Engineer: The target is glutaminase (glsA) from Synechocystis sp.

Target sequence: MGIGVNSDPKVVHHQSIPKPNAMAIANYRAITTKQWQTWVEAARLQALNGKLPQYIPQLSLVDPGNFALDIGDQNGIIYEAGDTDLTFSLMSVVKPFLWLYILHHRGWQWAEQKVGDRPSHLPFNSVEQLEQDGGYPRNTMVNSGAICLAGHIPGATIEQRCENFLTWLNHTAQCQLWLDQELLASVHSLPNPRNLAIAHLLAAKGYVEDATLALETYNQLCCLSGCLKDLFKLGLMLQCPQPPLQPDTTARVKATMAKAGLYEMSEAFFRRTGFICKSGVSGLILACLPAPSPTIFACYSPPLNEEGNPVAPLALLEFLAEFTSRN

Starting nanobody, numbered sequentially rather than by an antibody scheme: EVQLVESGGGLVQPGGSLRLSCAASGFTFSSYGMAWYRQAPGKGRELVAGIYSGGSTSYADSVKGRFTISRDNAKNTLYLQMNSLRPEDTAVYYCATSTWEGSTFTDYWGQGTLVTVSS

This is the structural model for those sequences.
């Protein structure tokens, strides 16, 4: 078992949320309804230039004009737009919560032996990055890290492991997420050779015990689905953790999101804006915004840019960043 | 200079048809998605139909099955075929796009063309 063996330095200082270059304090409640409407219109025009993902049939067939937005805090919604009853899969947005689950139940000392907290230099699904690092995943926001952690969820079967995670997440965040069986069947109908190679490499290097178990658990977690209200509550859990969740645990998750939550653009975007984000290929961005009151941005819009981030949610975050720099 | 010019609006009886056109110039038309919006008197502007850069389309629920968005890249023209028109389709119709250079996005709107559906 190659436990503790990796080619990357693992000695890092205690993780805290990175500091952005711009330290804006914003009153998002000062934004008028007309301003929000103008920004939403502009963001949705930009999304005309995005594309649906082609490699997952159910995602390629969604209405590209689907849109839902909530921004708010623990005191309620500040602004809401679109069709908030739309449902969607979490896809990669599940990764911060898998990280949270593992940190909460296993602790940091155990977790750092399995996965790092450094940004990736190659795409989120890169087998080459994992090979270069001797099988030690760069972070939990890329596929190698998430597959690794999924292989460590307790349970006698894949389904029980997914159910254990789902039940914990729904209870802790007060969500009503479910496993979308049709989406899971769609995922199973297509080969994913990159994820398969990742799972086998992790097993070969001793980071998971069973490649098939790790990969199939991960596939089920990515097919967890909900609506905008669920996404908002997931963000609220990160921003306003309640016992037994420790604030230090959610701070570690947010620190990883700041480094890696938006693929290649993560660090630059966080430094410029102070926004801590995770995107998902179904069209989601979940963001923690700096403010006197912890603020959550939750947005669904399917069209993606070339990097795989949703176009309209990113445009809205850019408008908000400009607003906070003036106010 | 990007320009979008709508045409084809007019007065039509309920159940009738119109075809709107949007002549586009000043950008690489085939590289960008396009949309039709409408604004009824006293109401906000709403998305009617979009054609995305990957070729997929989207429609407001109120127009699905009746309206068809299409484009002709050789003519740099966007179309909206409107069938089975209803009085509530009465609005000024705009074509719109967002283009980008580097990291800068710019939104463009046509002047609008009026569609009136009345008995």
């Amino acid at each position: 078992m190659g436990i503790g063996v990796n080619s990357d330095p693992k000695v890092v200082h205690h993780q805290s949320i990175p500091k952005p270059n711009a330290m804006a304090i914003a009153n998002y409640r000062a934004i008028t309804t007309k301003q929000w409407q103008t920004w939403v219109e502009a963001a949705r025009l930009q999304a005309l230039n995005g594309k649906l993902p082609q490699y997952i049939p159910q995602l390629s067939l969604v209405d590209p004009g689907n849109f839902a937005l909530d921004i708010g805090d623990q005191n309620g919604i500040i602004y809401e737009a679109g069709d908030t009853d739309l449902t969607f899969s979490l896809m990669s947005v599940v990764k911060p919560f898998l990280w949270l689950y593992i940190l909460h139940h296993r602790g940091w000392q155990w977790a750092e032996q399995k996965v790092g907290d450094r940004p990736s230099h190659l795409p989120f699904n890169s087998v080459e990055q994992l090979e270069q690092d001797g099988g030690y995943p760069r972070n939990t926001m890329v596929n190698s890290g998430a597959i690794c952690l999924a292989g460590h969820i307790p349970g006698a079967t894949i389904e029980q492991r997914c159910e254990n995670f789902l039940t914990w997440l729904n209870h802790t965040a007060q969500c009503q997420l479910w496993l979308d069986q049709e989406l899971l069947a769609s995922v199973h109908s297509l080969p994913n050779p990159r994820n398969l190679a990742i799972a086998h490499l992790l097993a070969a290097k001793g980071y998971v015990e069973d490649a098939t178990l790790a990969l199939e658990t991960y596939n089920q977690l990515c097919c967890l689905s909900g609506c905008l209200k669920d996404l908002f509550k997931l963000g609220l859990m990160l921003q306003c953790p309640q016992p037994p969740l420790q604030p230090d645990t959610t701070a570690r998750v947010k620190a990883t999101m700041a480094k890696a939550g938006l693929y290649e653009m993560s660090e630059a975007f966080f430094r410029r804006t102070g926004f801590i984000c995770k995107s998902g290929v179904s069209g989601l961005i979940l963001a923690c915004l700096p403010a006197p009151s912890p603020t959550i941005f939750a947005c669904y819009s399917p069209p993606l840019n070339e990097e795989g981030n949703p176009v309209a949610p990113l445009a809205l975050l850019e408008f908000l960043a400009e607003f906070t720099s003036r106010n | 200079e990007v320009q979008l010019v709508e045409s084809g609006g007019g007065l039509v009886q309920p159940g009738g048809s119109l075809r709107l056109s949007c002549a586009a110039s000043g950008f690489t038309f085939s590289s960008y998605g396009m949309a039709w919006y409408r604004q009824a008197p006293g109401k906000g502007r709403e998305l009617v139909a979009g054609i995305y850069s990957g070729g997929s389309t989207s429609y407001a629920d109120s127009v699905k099955g009746r309206f068809t968005i299409s484009r002709d890249n050789a003519k740099n023209t966007l179309y909206l075929q409107m069938n089975s028109l209803r009085p509530e389709d009465t609005a000024v119709y705009y074509c719109a796009t967002s283009t980008w250079e580097g990291s800068t996005f710019t939104d463009y709107w046509g002047q609008g063309t009026l569609v009136t559906v009345s008995s």

Analyst: Every structure and binding outcome here is predicted, not measured.

Engineer: Is the D107Q variant, in CDR3, worse at binding than the starting nanobody?

Analyst: No, they're predicted to be comparable, so the start remains the parent. Aspartate rests against target L45, and the longer, neutral glutamine also reaches A42 in that helix. Elsewhere, the binder gains contacts with target M1 and I3 but loses polar links to D63 and G65.

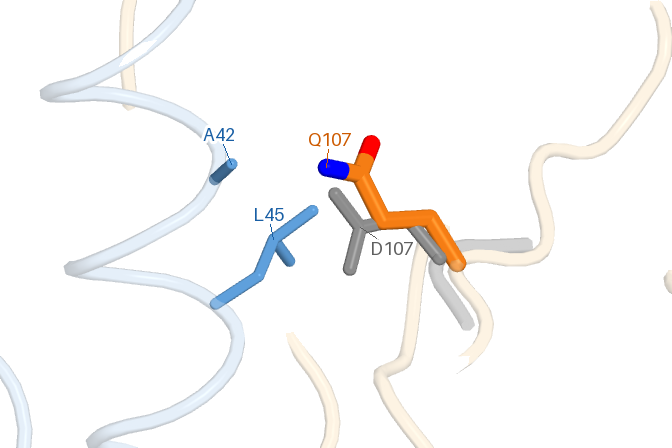
D107Q is shown with the old side chain in gray, the new in orange, and target A42 and L45 in blue. Here and below, any dashes link polar atoms that lie close in one sampled model; the text goes by what most predictions agree on, which may be fewer bonds.

Engineer: Does combining E101T, F105W and D107Q, all in CDR3, improve binding?

Analyst: Yes, predicted binding goes up, and this becomes the parent. F105 lies against target Q46, while the larger tryptophan covers both Q46 and N49. Binder position 107 stays on target L45, and 101 has no stable contact either way. Binder S58 loses its hydrogen bonds to target D63 and G65. A broader ring against two amide side chains is a plausible explanation, but F105W isn't tested alone.

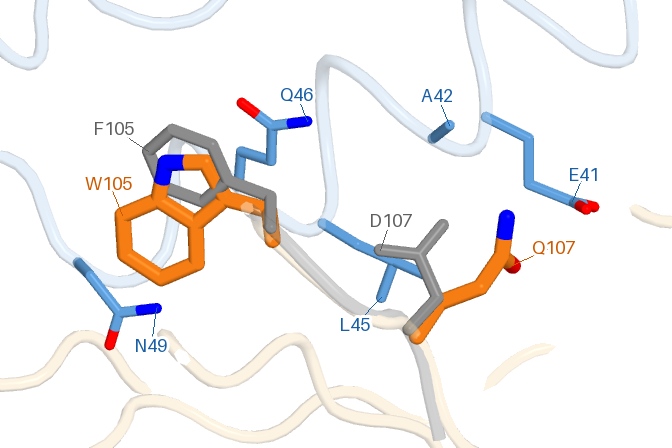
D107Q and F105W are shown with target A42, L45, Q46 and N49.

Engineer: With W100R, T101Y and T104E in CDR3, is binding tightened or loosened?

Analyst: Seemingly neither, in the prediction, so the parent stays. None of the old residues holds the target, nor does R100. Y101 grazes target D8, and binder S103 gains a hydrogen bond to target S7. E104 forms a salt bridge with target K10 but also sits against the like-charged D8, which may offset the attraction.

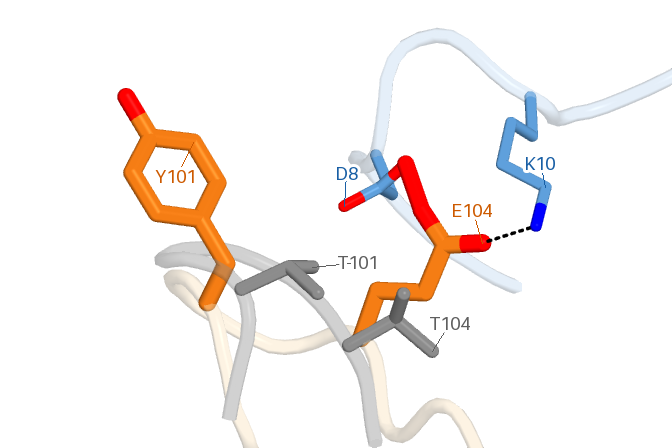
T104E and T101Y are shown with target D8 and K10.

Engineer: Does the Y32L variant, in CDR1, bind less or more avidly than the parent?

Analyst: About equally avidly, as modelled, and it isn't kept. Both tyrosine and leucine only brush target N49, suggesting the ring contributes little. Hydrogen bonds shift elsewhere: binder S58 regains its links, while binder G33 and Y52 lose theirs to target N49 and P64, respectively.

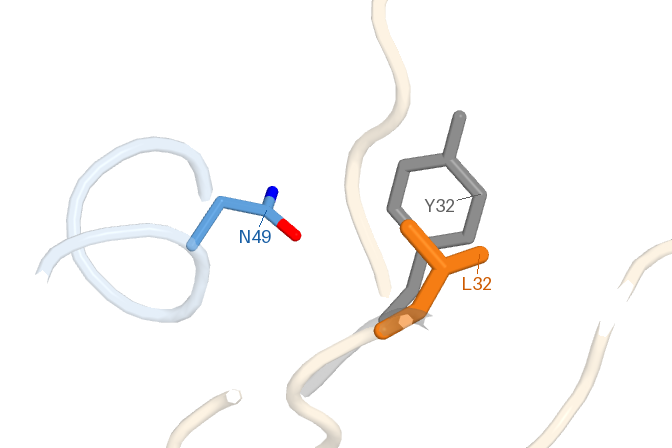
Y32L is shown with target N49.

Engineer: Imagine the parent with G50A in CDR2, plus W100R and T104E. How would its affinity compare?

Analyst: Predicted affinity is slightly higher, making this the parent. Alanine adds a methyl group near target L48 but, like glycine, hardly touches it. Binder positions 100 and 104 have no lasting contact before or after, so the contacts don't explain the gain.

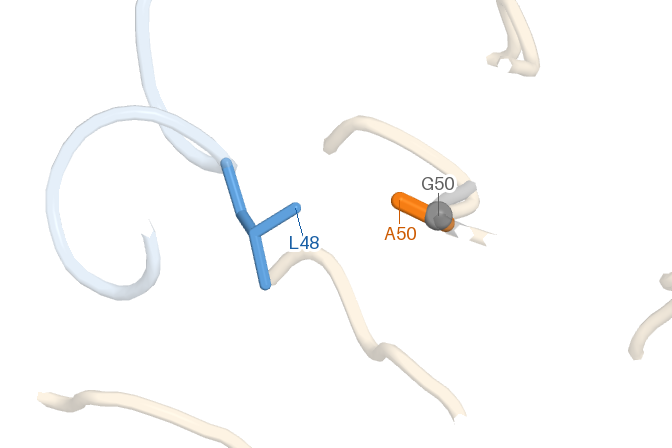
Binder G50A is shown with target L48.

Engineer: Is complex formation favoured or disfavoured by S58R in CDR2 together with T101Y?

Analyst: Disfavoured, by prediction, so both are dropped. S58 only skims the target's D63 to G65 loop, whereas arginine presses against it and forms a salt bridge with D63. Binder position 101 remains uninvolved. Although binder R100 gains a bridge to target E306, binder K64 loses its own to D63, and binder Y37 leaves target E41 and L45. Arginine may displace an existing partner and disturb the helix contacts, though the mutations' effects aren't separated.

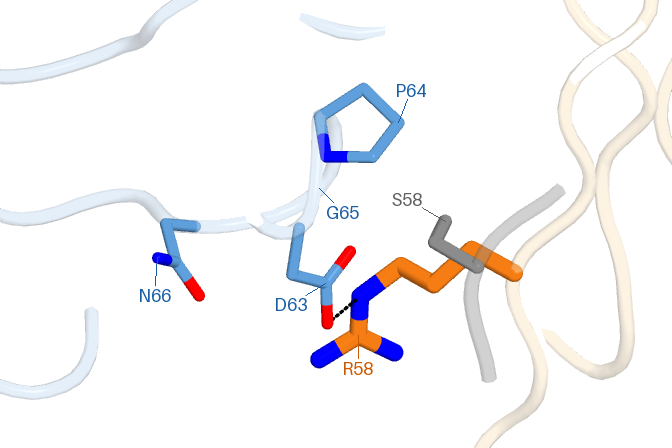
S58R is shown with target D63, P64, G65 and N66.

Engineer: Is a variant with A35S in CDR1, A50Q and Q107H worse at binding than the parent?

Analyst: No, they're computed to be comparable, and the parent stands. Q50 meets target L48 more fully than alanine does, but the polar S35 keeps only a light touch there. H107 trades target L45 for A42 and Q46. Binder S58 gains a hydrogen bond to target D63, while binder Y37, K64 and S98 lose contacts, so gains and losses may balance.

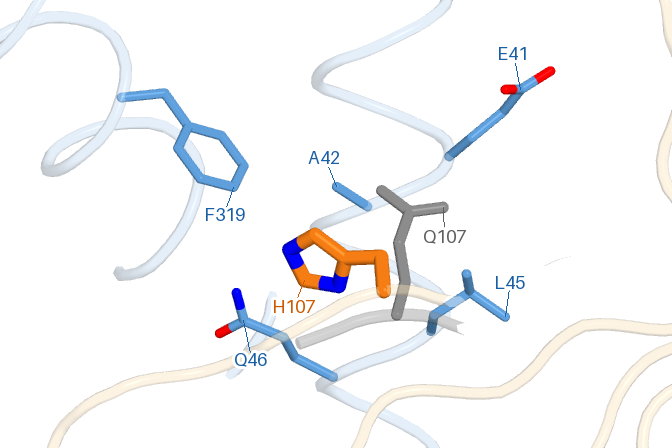
Q107H is shown with target E41, A42, L45 and Q46.

Engineer: Does A35T with A50Q make the nanobody bind better?

Analyst: No, predicted binding stays about the same, and neither is kept. Again Q50 settles against target L48, while binder position 35 slips to grazing L45 and L48. Binder Y37 leaves target L45, and target D63 swaps binder K64 for S58. The contacts seem to be redistributed without net benefit.

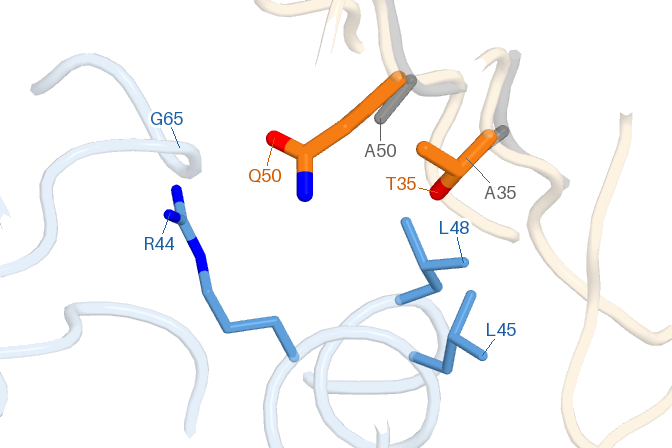
A50Q and A35T are shown with target R44, L45, L48 and G65.

Engineer: With A50E and G54S in CDR2 and D61K in the framework, is binding tightened or loosened?

Analyst: Slightly tightened, by the look of the prediction, and this becomes the parent. D61 has no steady partner, but the positive lysine forms a salt bridge with target D83. E50 is long enough to lie against target L48, and binder position 54 stays uninvolved. Binder S58 and Q107 gain target D63 and A42, respectively, while binder Y37 loses target L45. The charge pairing and added reach could both help, but neither is isolated.

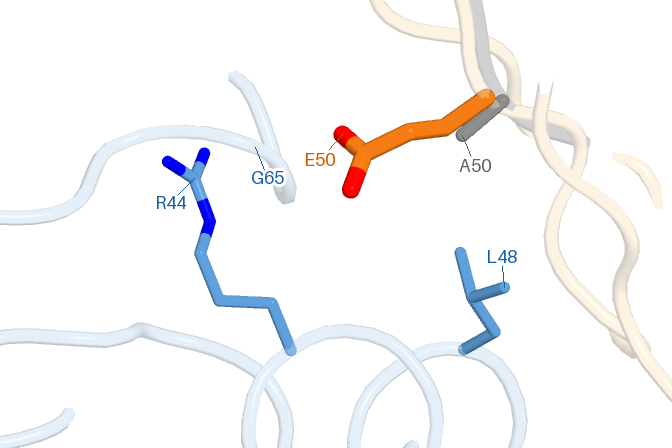
A50E is shown with target R44, L48 and G65.

Engineer: Does a variant with the reversions S54G and E104T bind less or more avidly?

Analyst: It's expected to bind about equally, so the parent is unchanged. Neither position has a stable target contact with either residue.

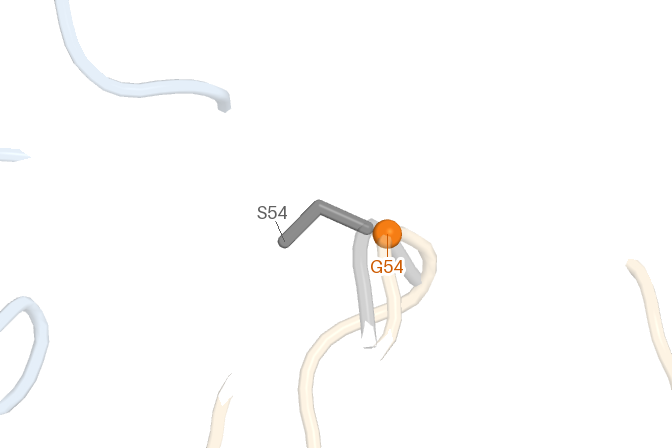
S54G is shown, with no target residue close enough to draw.

Engineer: Suppose the only differences from the parent are E50Q, S54E and E104T. How would affinity compare?

Analyst: Modelled affinity is roughly unchanged, and the parent stays. Glutamine rests on target L48 as glutamate does, suggesting that this contact doesn't need a charge. Binder positions 54 and 104 still don't engage the target.

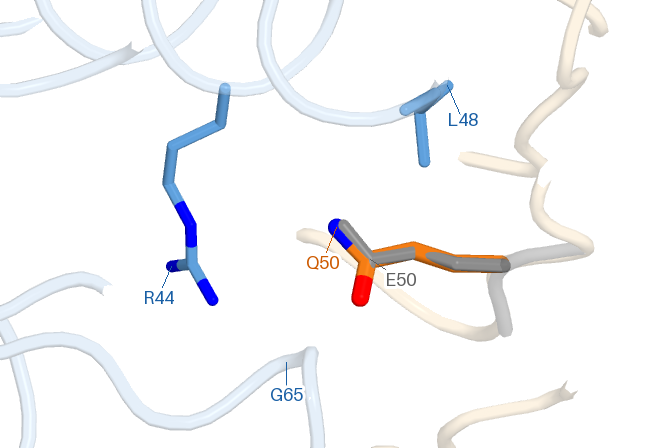
E50Q is shown with target R44, L48 and G65.

Engineer: Is complex formation favoured or disfavoured by S54G with S103D and E104T in CDR3?

Analyst: Neither, in the prediction, so none carries forward. These positions lack steady target contacts before and after, which may be why moving a negative charge along CDR3 matters little.

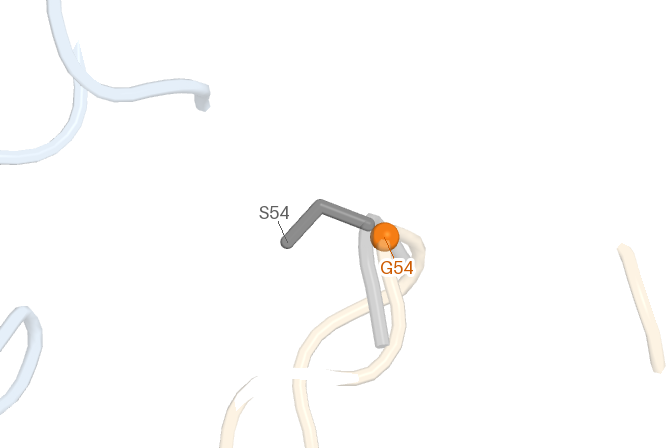
S54G is shown in this variant, with no target residue within drawing range.

Engineer: Is E104T alone worse at binding than the parent?

Analyst: No, they're predicted to be comparable, and the parent keeps E104. Neither side chain holds the target, so the glutamate appears dispensable here.

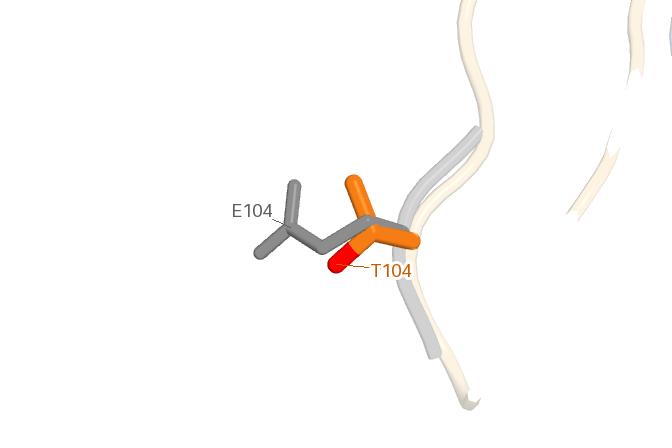
E104T is shown, with no target residue near enough to include.

Engineer: Do M34V in CDR1, Y52W in CDR2 and W105Q in CDR3 together improve binding?

Analyst: No, predicted binding is worse, and the parent stays. Y52 lies against target A47, L48, P64 and P303 and hydrogen-bonds to the backbone of P64 and G65. Tryptophan, lacking the hydroxyl, bonds to the A47 and L48 backbone instead, and binder S53 loses its backbone bond to L48. Q105 keeps target Q46 but gives up N49, while binder position 34 only brushes target L48 either way. Either aromatic replacement could be responsible, and M34V can't be excluded.

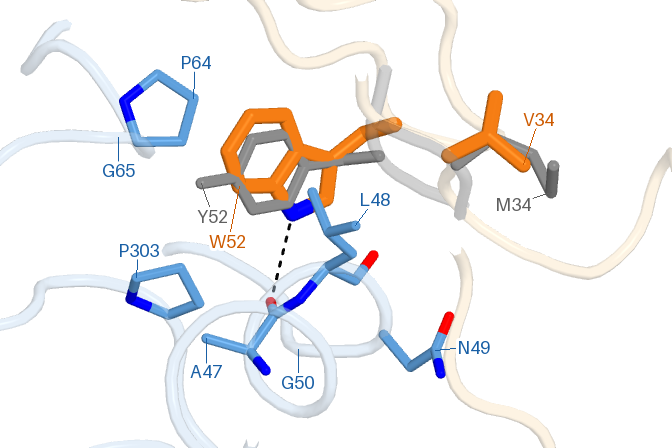
Y52W and M34V are shown with target A47, L48, N49, P64, G65 and P303.

Engineer: Which design is best overall?

Analyst: The current parent, predicted to bind far better than the start. It carries G50E, G54S, D61K, W100R, E101T, T104E, F105W and D107Q, and its interface is modelled with confidence.

Final sequence: EVQLVESGGGLVQPGGSLRLSCAASGFTFSSYGMAWYRQAPGKGRELVAEIYSSGSTSYAKSVKGRFTISRDNAKNTLYLQMNSLRPEDTAVYYCATSTRTGSEWTQYWGQGTLVTVSS

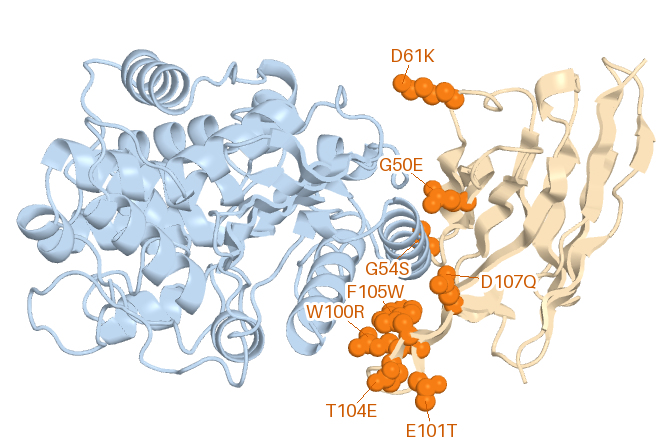
The final complex is shown with the target in pale blue, the binder in pale orange, and side chains that differ from the start as orange spheres.

Engineer: What does this target want from a binder?

Analyst: The predictions favour covering its helical stretch from E41 to N49. Binder Y37 and W109 rest on target E41, which also pairs with the positive binder R45. Binder A96, S98 and W109 surround target L45, while the backbones of binder G33 and S53 bond to target N49 and L48. At the target's D63 to G65 loop, the favoured partners are tyrosine at 52, supplying a ring and a hydroxyl, and a small hydrogen-bonding serine at 58.

They also favour a broad aromatic at 105 over target Q46 and N49, glutamate or glutamine at 50 against target L48, and lysine at 61 opposite target D83, though each gain comes from a group of mutations. Glutamine at 107 reaches target A42 but brings no predicted gain alone, and the residues tried at binder 54, 103 and 104 seem to matter little.

The combinations to avoid are S58R with T101Y, and M34V with Y52W and W105Q. Both create new salt bridges or hydrogen bonds while losing established contacts, and both lower predicted binding.